Interviewer: The target is a BrnT family toxin: MAKRTKVQWGNETVDGLDLDFRTLREEWNEYETEDGSRIRVKLVVSEIIRTDRFDHQTDQPIYVVRSGNIVVVKAPDEIKEELRRRASGQ

The starting minibinder is: MVYLDGKNSRLSVLDDDLTEEQYEKVTELYREVRKELRKKIDGNWDRVEFIGDFYKDKKTGEYRMDFTMTLIKKDKVETYKLIKRMKN

Co-folded model of the target and the binder:
């Protein structure tokens, strides 16, 4: 159920509607680095707010999308061991 | 027009042996924690950042999510912390 909320817009606070939403697709981006590490990154949207503001240049309402990344790193064991030794030999 | 908020926000998953089902649970918990912390915001702030870690606590065996929400306005900074557990 959508709820009235306030969002910061420049130097002012504007009213808006915190919209309910369902995820249609939300996948991991996966990478492998030259040292053999695996990295996963997923952008997660937590809130979608339609402000009461209208952008006359684009002829559209102004939406605020709040998001953040989930990050996973798996380094090879040999790299973890090497750097662990160097930190201990300090 | 769409504006993205949260470009410096992240959750780092420190354990690398989670199942895909567990990753889905982490995703939903992350979403819930961010919304819960935002309810604590009072007043106007220029920037809101969420930095957190998800890991298995070796002393208790429980998975936990440690979050810090940082509110920034000019030279004023406030921080709020939240800890959540995830079963399994």
């Amino acid at each position: 159920m959508a709820k009235r909320t306030k969002v910061q817009w420049g130097n002012e606070t504007v009213d808006g509607l915190d919209l309910d939403f369902r995820t249609l697709r939300e996948e991991w981006n996966e990478y492998e680095t030259e040292d053999g590490s695996r990295i996963r990154v997923k952008l997660v949207v937590s809130e979608i707010i339609r402000t009461d503001r209208f952008d006359h240049q684009t002829d559209q309402p102004i939406y605020v999308v709040r998001s953040g990344n989930i990050v996973v790193v798996k380094a090879p064991d040999e790299i973890k061991e090497e750097l662990r030794r160097r930190a201990s030999g300090q | 027009m769409v504006y993205l908020d949260g470009k410096n926000s992240r959750l780092s998953v420190l354990d690398d042996d989670l199942t895909e089902e567990q990753y889905e649970k982490v995703t939903e918990l992350y979403r819930e924690v961010r919304k819960e912390l935002r309810k604590k915001i009072d007043g106007n702030w220029d920037r809101v950042e969420f930095i957190g870690d998800f890991y298995k606590d070796k002393k208790t065996g429980e998975y936990r999510m440690d979050f810090t929400m940082t509110l920034i306005k000019k030279d004023k900074v406030e921080t709020y912390k939240l800890i959540k557990r995830m079963k399994n």

Every structure here, and every gain, loss or tie, is computed rather than measured.

The first trial is p.Arg31Tyr. In the binder's first helix, Arg31 forms a salt bridge with target Glu26, hydrogen-bonds to the Val45 backbone and rests against Ser46. Would this be a gain or a loss for binding?

Designer: A large predicted loss. The variant cannot be placed on the target with confidence, so its contacts are unknown. Tyrosine lacks the charge to pair with target Glu26, and its rigid ring may fit poorly. The starting design remains the template, the best so far on which each trial builds.

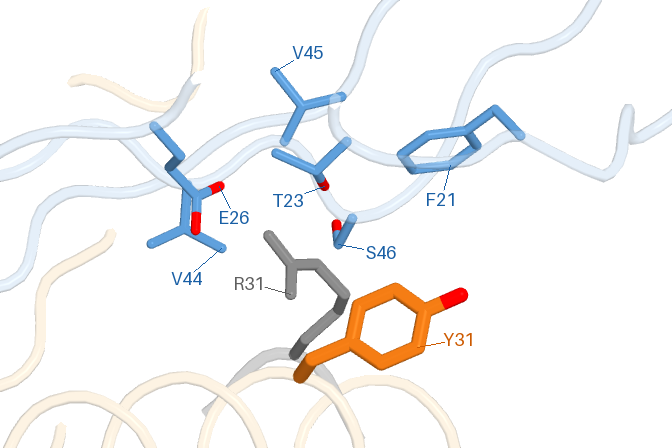
Binder p.Arg31Tyr, with the old side chain gray, the new one orange, and target residues including Glu26, Val45 and Ser46 blue. These views use one predicted model apiece and draw its polar contacts as dashes; the description keeps to bonds found in a majority of the models.

Interviewer: In the same helix, Lys35 touches target Glu47, while Arg38 pairs with that glutamate and lies against the like-charged target Arg66. Does p.Lys35Arg/p.Arg38Tyr weaken or strengthen binding?

Designer: It strengthens predicted binding, and both substitutions enter the template. Arg35 forms a salt bridge with target Asp18, touches Ser46 and Glu47, and hydrogen-bonds to the Ser46 backbone. Tyr38 lies against target Arg66 without the repulsion. Either change could help, and this trial cannot separate them.

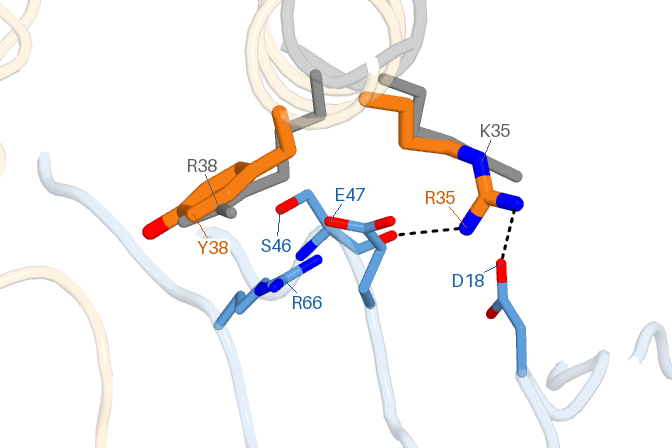
Binder p.Lys35Arg/p.Arg38Tyr with target Asp18, Ser46, Glu47 and Arg66.

Interviewer: Binder Asp75 sits in a loop with no lasting target contact. Can you tell me whether p.Asp75Lys loosens or tightens the grip?

Designer: Neither, the modelled grip is essentially unchanged. Lysine finds no steady partner either, probably because it is too far from the target. Binder Tyr30 loses a contact with target Asn69, at no evident cost. The template keeps Asp75.

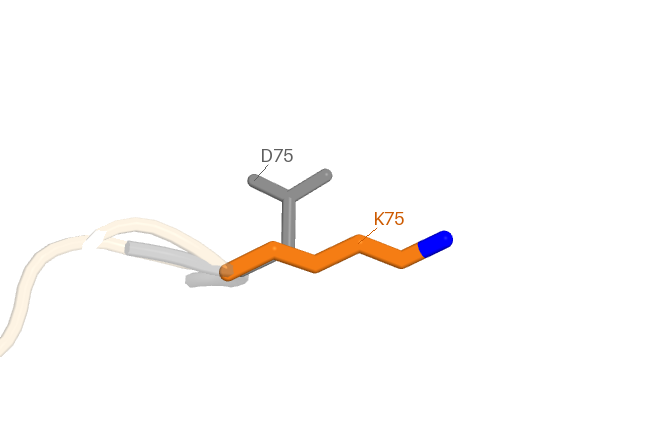
Binder p.Asp75Lys, with no target residue near enough to draw.

Interviewer: Leu11, in the binder's second strand, makes backbone hydrogen bonds with target Asn69 and Val71 and touches Ile70. Binder Arg31 contacts target Glu26, Val44, Val45 and Ser46. Would p.Leu11Met/p.Arg31Gln be a gain or a loss?

Designer: A predicted loss, so neither is kept. Met11 preserves leucine's contacts. Gln31 still touches target Val44 and bonds to the Val45 backbone, but gives up Ser46 and the Glu26 salt bridge. That makes glutamine the likelier cause, though methionine may contribute.

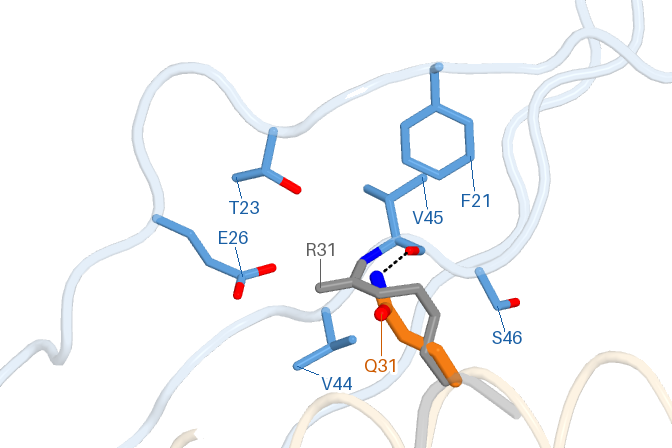
Binder p.Arg31Gln with target residues including Glu26, Val44, Val45 and Ser46.

Interviewer: Does p.Leu11Arg, replacing that same leucine beside target Ile70, weaken or strengthen binding?

Designer: It weakens predicted binding sharply, and no reliable bound arrangement emerges. A charge pressed against nonpolar target Ile70 plausibly disrupts the pairing of the strands. Leu11 stays.

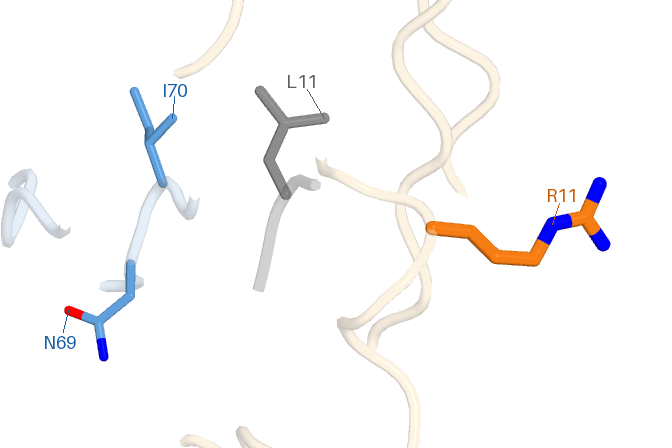
Binder p.Leu11Arg, overlaid on the template's pose, with target Asn69 and Ile70.

Interviewer: Gly6, in a binder loop, only grazes target Ser67. What does p.Gly6Gln do to the grip?

Designer: The computed grip stays about the same. Glutamine also just brushes target Ser67, so the added side chain apparently finds little to hold. The template keeps glycine.

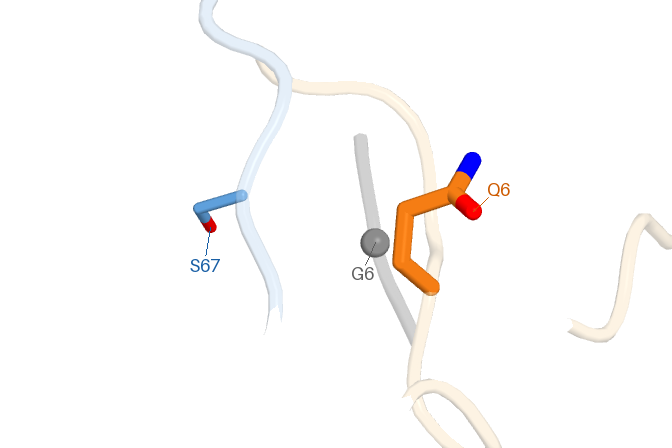
Binder p.Gly6Gln with target Ser67.

Interviewer: Binder Asp17 is a loop residue without a stable partner on the target. Would p.Asp17Glu be a gain or a loss?

Designer: Neither one, by prediction. Glutamate carries the same charge one carbon farther out and still makes no steady contact. It is not adopted.

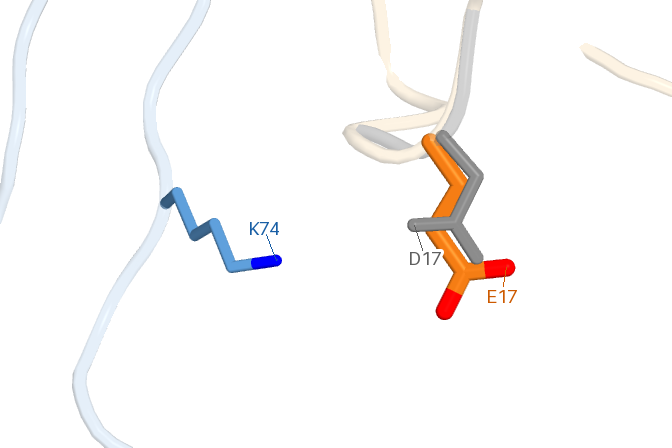
Binder p.Asp17Glu with target Lys74.

Interviewer: Binder Asn44, also in a loop, touches target Gln8 and hydrogen-bonds to Thr13 and the Asn11 backbone. Does p.Asn44Val weaken or strengthen binding?

Designer: It strengthens modelled binding and joins the template. Valine gives up both hydrogen bonds and instead nestles against target Gln8, Asn11 and Glu12. Surface hydrogen bonds compete with water, so they may be worth less here than a compact side chain fitting against the carbon portions of polar residues.

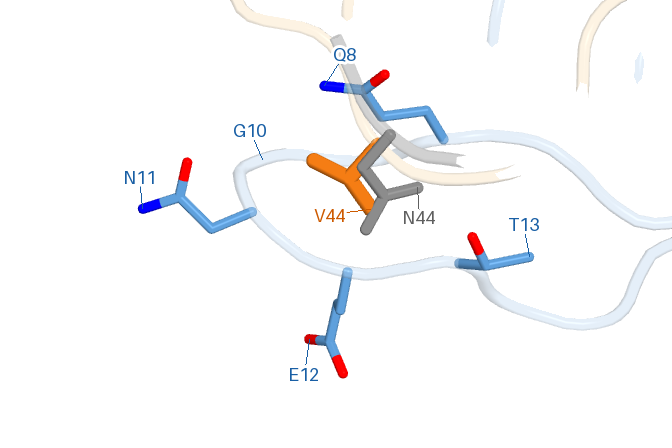
Binder p.Asn44Val with target Gln8, Asn11, Glu12 and Thr13.

Interviewer: Back in the binder's helix, Arg34 touches target Ser46 and Ser67 and hydrogen-bonds to the Ser67 backbone. Can you tell me whether p.Arg34Leu loosens or tightens the grip?

Designer: It tightens the predicted grip, and the template takes it. Leu34 fits against target Val44, Ser46, Ser67 and Gly68, an uncharged patch that probably suits a branched hydrophobic side chain. Binder Asp5 and Tyr38 also gain hydrogen bonds to target Ser67, which may make up for the one arginine supplied.

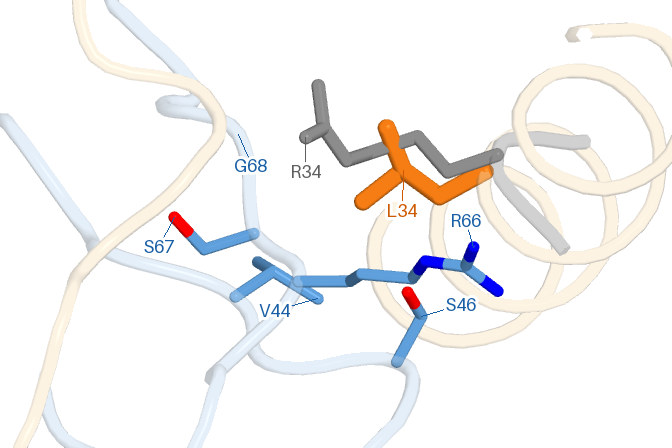
Binder p.Arg34Leu with target Val44, Ser46, Ser67 and Gly68.

Interviewer: In this template, binder Arg31 still pairs with target Glu26, bonds to the Val45 backbone and touches Val44 and Ser46. Would p.Arg31Pro be a gain or a loss?

Designer: A large computed loss. Proline touches target Val44 and Ser46 but makes neither polar interaction, and it tends to distort helices. The binder's first strand suffers too, as Tyr3 loses target Ile62 and Asp5 loses its bonds to target Ser67. This suggests a disturbance beyond one side chain. Arg31 stays.

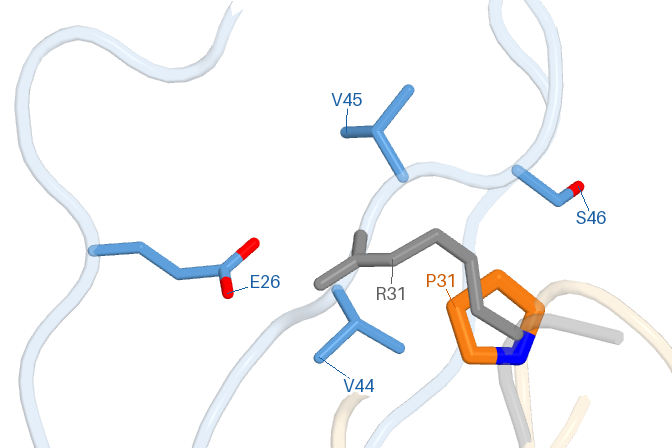
Binder p.Arg31Pro with target Glu26, Val44, Val45 and Ser46.

Interviewer: Val2, in the binder's first strand, only skims target Tyr63 and Val65. Does p.Val2Tyr/p.Arg31Ala, which also replaces the arginine paired with target Glu26, weaken or strengthen binding?

Designer: It greatly weakens predicted binding, and the template stands. Tyr2 makes fuller contact with target Tyr63 and Val65, but Ala31 retains only target Ser46, and binder Met1, Tyr3 and Asp5 shed contacts. Losing arginine is the likely cause, given the other variants at 31, but the effect of Tyr2 alone is unknown.

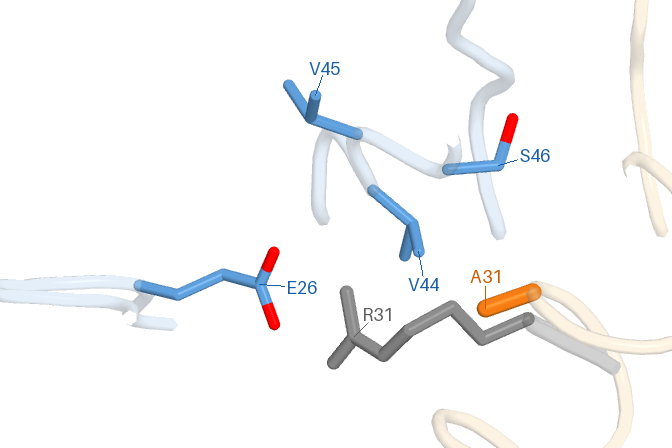
Binder p.Arg31Ala with target Glu26, Val44, Val45 and Ser46.

Interviewer: Binder Leu34 covers target Val44, Ser46, Ser67 and Gly68. What does p.Leu34Ser do to the grip?

Designer: It weakens the expected grip. Serine hardly reaches target Ser46, and binder Tyr30 loses its hold on target Asn69. Salt bridges appear from binder Asp5 to target Arg66 and from binder Arg35 to target Asp18, but do not compensate. Leucine stays, and since it outperforms both arginine and serine, the site seems to prefer nonpolar bulk.

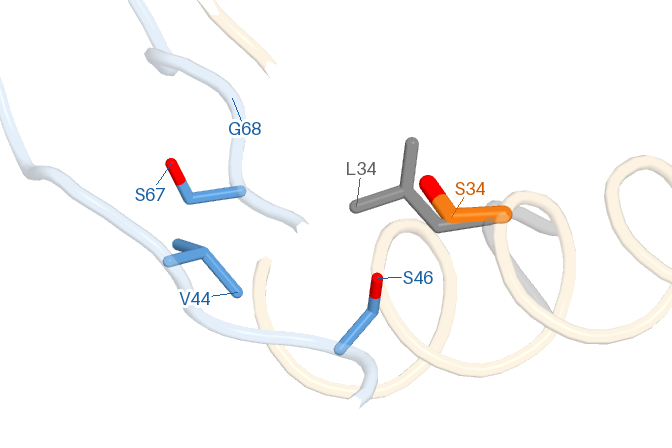
Binder p.Leu34Ser with target Val44, Ser46, Ser67 and Gly68.

Interviewer: Met1 begins the binder's first strand, touching target Asp55 and making backbone hydrogen bonds with Pro61 and Tyr63. Would p.Met1Gly be a gain or a loss?

Designer: Neither one, as modelled. Glycine loses target Asp55 but keeps the backbone bonds, which suggests that the main chain does the work here. The template retains Met1.

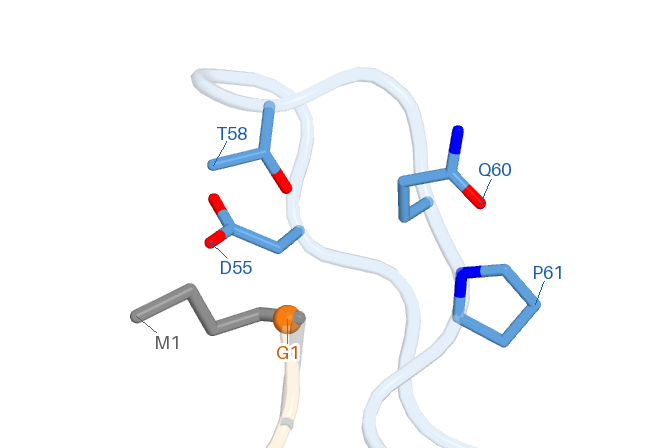
Binder p.Met1Gly with target Asp55, Thr58, Gln60 and Pro61.

Interviewer: Asp16, in a binder loop, leans on target Lys74 and forms a salt bridge with Lys80. Does p.Asp16Glu weaken or strengthen binding?

Designer: Neither; predicted binding is steady. Glutamate keeps both interactions, presumably because the flexible lysines accommodate its extra length. Asp16 remains.

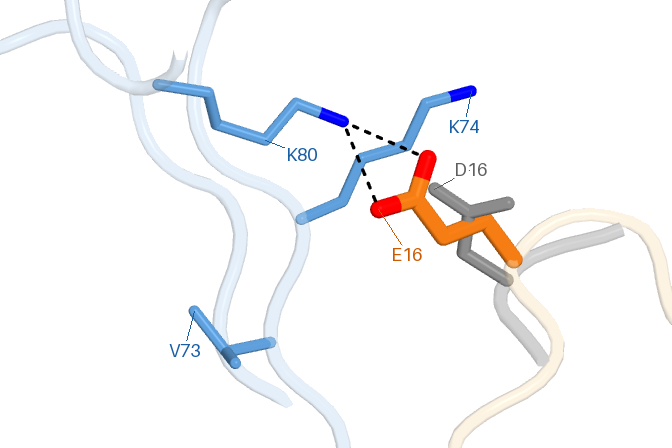
Binder p.Asp16Glu with target Val73, Lys74 and Lys80.

Interviewer: Glu24, in the binder's first helix, forms a salt bridge with target Lys42. Can you tell me whether p.Glu24Met loosens or tightens the grip?

Designer: Neither, the computed grip is much the same. Methionine loses the bridge and gains no lasting contact. The charge pair may earn little more than it costs to draw both groups away from water. The template is unchanged.

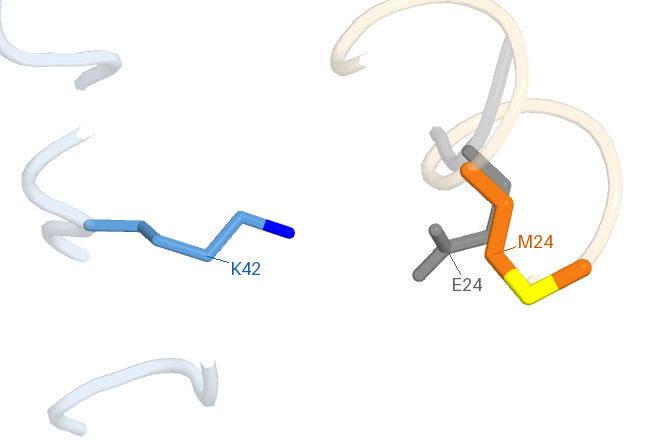
Binder p.Glu24Met with target Lys42.

Interviewer: One helical turn earlier, binder Glu20 pairs with target Arg40. Would p.Glu20Tyr be a gain or a loss?

Designer: Neither one, according to the prediction, so Glu20 stays. Tyr20 has no steady partner, and binder Asp16 loses its bridge to target Lys80, while binder Tyr38 gains a contact with target Ser67. These two salt bridges seem to contribute little.

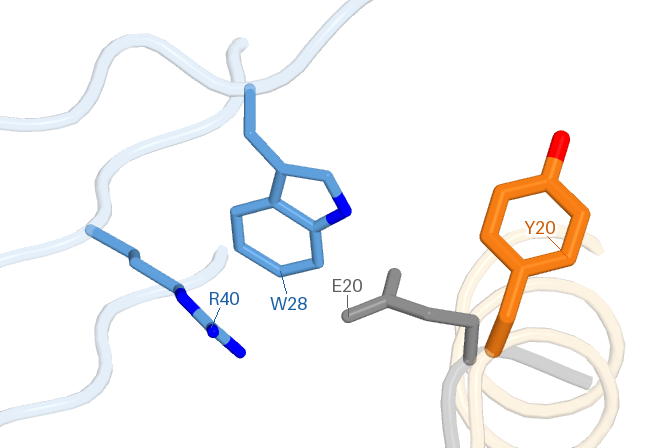
Binder p.Glu20Tyr with target Trp28 and Arg40.

Interviewer: Which design is best overall?

Designer: The one carrying p.Arg34Leu/p.Lys35Arg/p.Arg38Tyr/p.Asn44Val. It is predicted to bind far better than the start, with a confidently modelled interface.

Its sequence is: MVYLDGKNSRLSVLDDDLTEEQYEKVTELYREVLRELYKKIDGVWDRVEFIGDFYKDKKTGEYRMDFTMTLIKKDKVETYKLIKRMKN

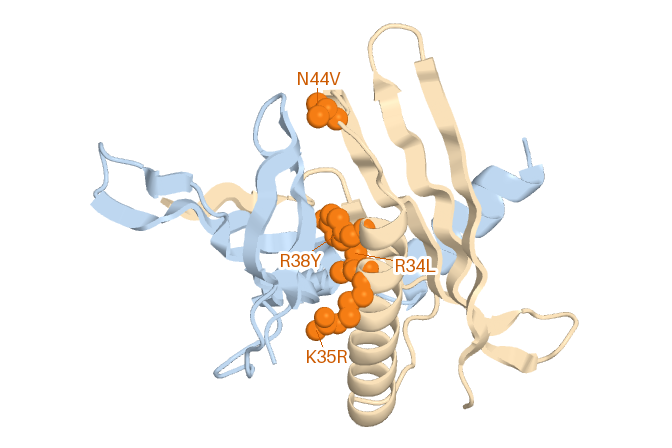
The final complex, with the target pale blue, the binder pale orange, and the substituted binder side chains Leu34, Arg35, Tyr38 and Val44 as orange spheres.

Interviewer: What does this target want from a binder?

Designer: The predictions favor two binder strands pairing along the target's backbone from Pro61 to Val71, through binder positions 1, 3, 5, 9, 11 and 13. Position 11 appears to need a nonpolar side chain such as leucine against target Ile70.

Alongside, they favor a helix with arginine at 31, long enough and charged to reach target Glu26 while bonding to the Val45 backbone. Every variant lacking it fares worse, though some carry a second substitution. Position 34 does best with leucine over target Val44 and Gly68, and Arg35 with Tyr38 is favored as a pair. Binder Tyr23, Thr27 and Tyr30 also line the interface, but are untested. At binder loop position 44, compact valine is preferred to hydrogen-bonding asparagine.

The salt bridges from binder positions 16, 20 and 24 look far less important than the one from 31, and the substitutions at loop positions 6, 17 and 75 bring no predicted benefit. The predictions argue against replacing binder Arg31, putting arginine at 11, shrinking 34 to a small polar residue and, less certainly, placing a positive charge at 38 beside target Arg66.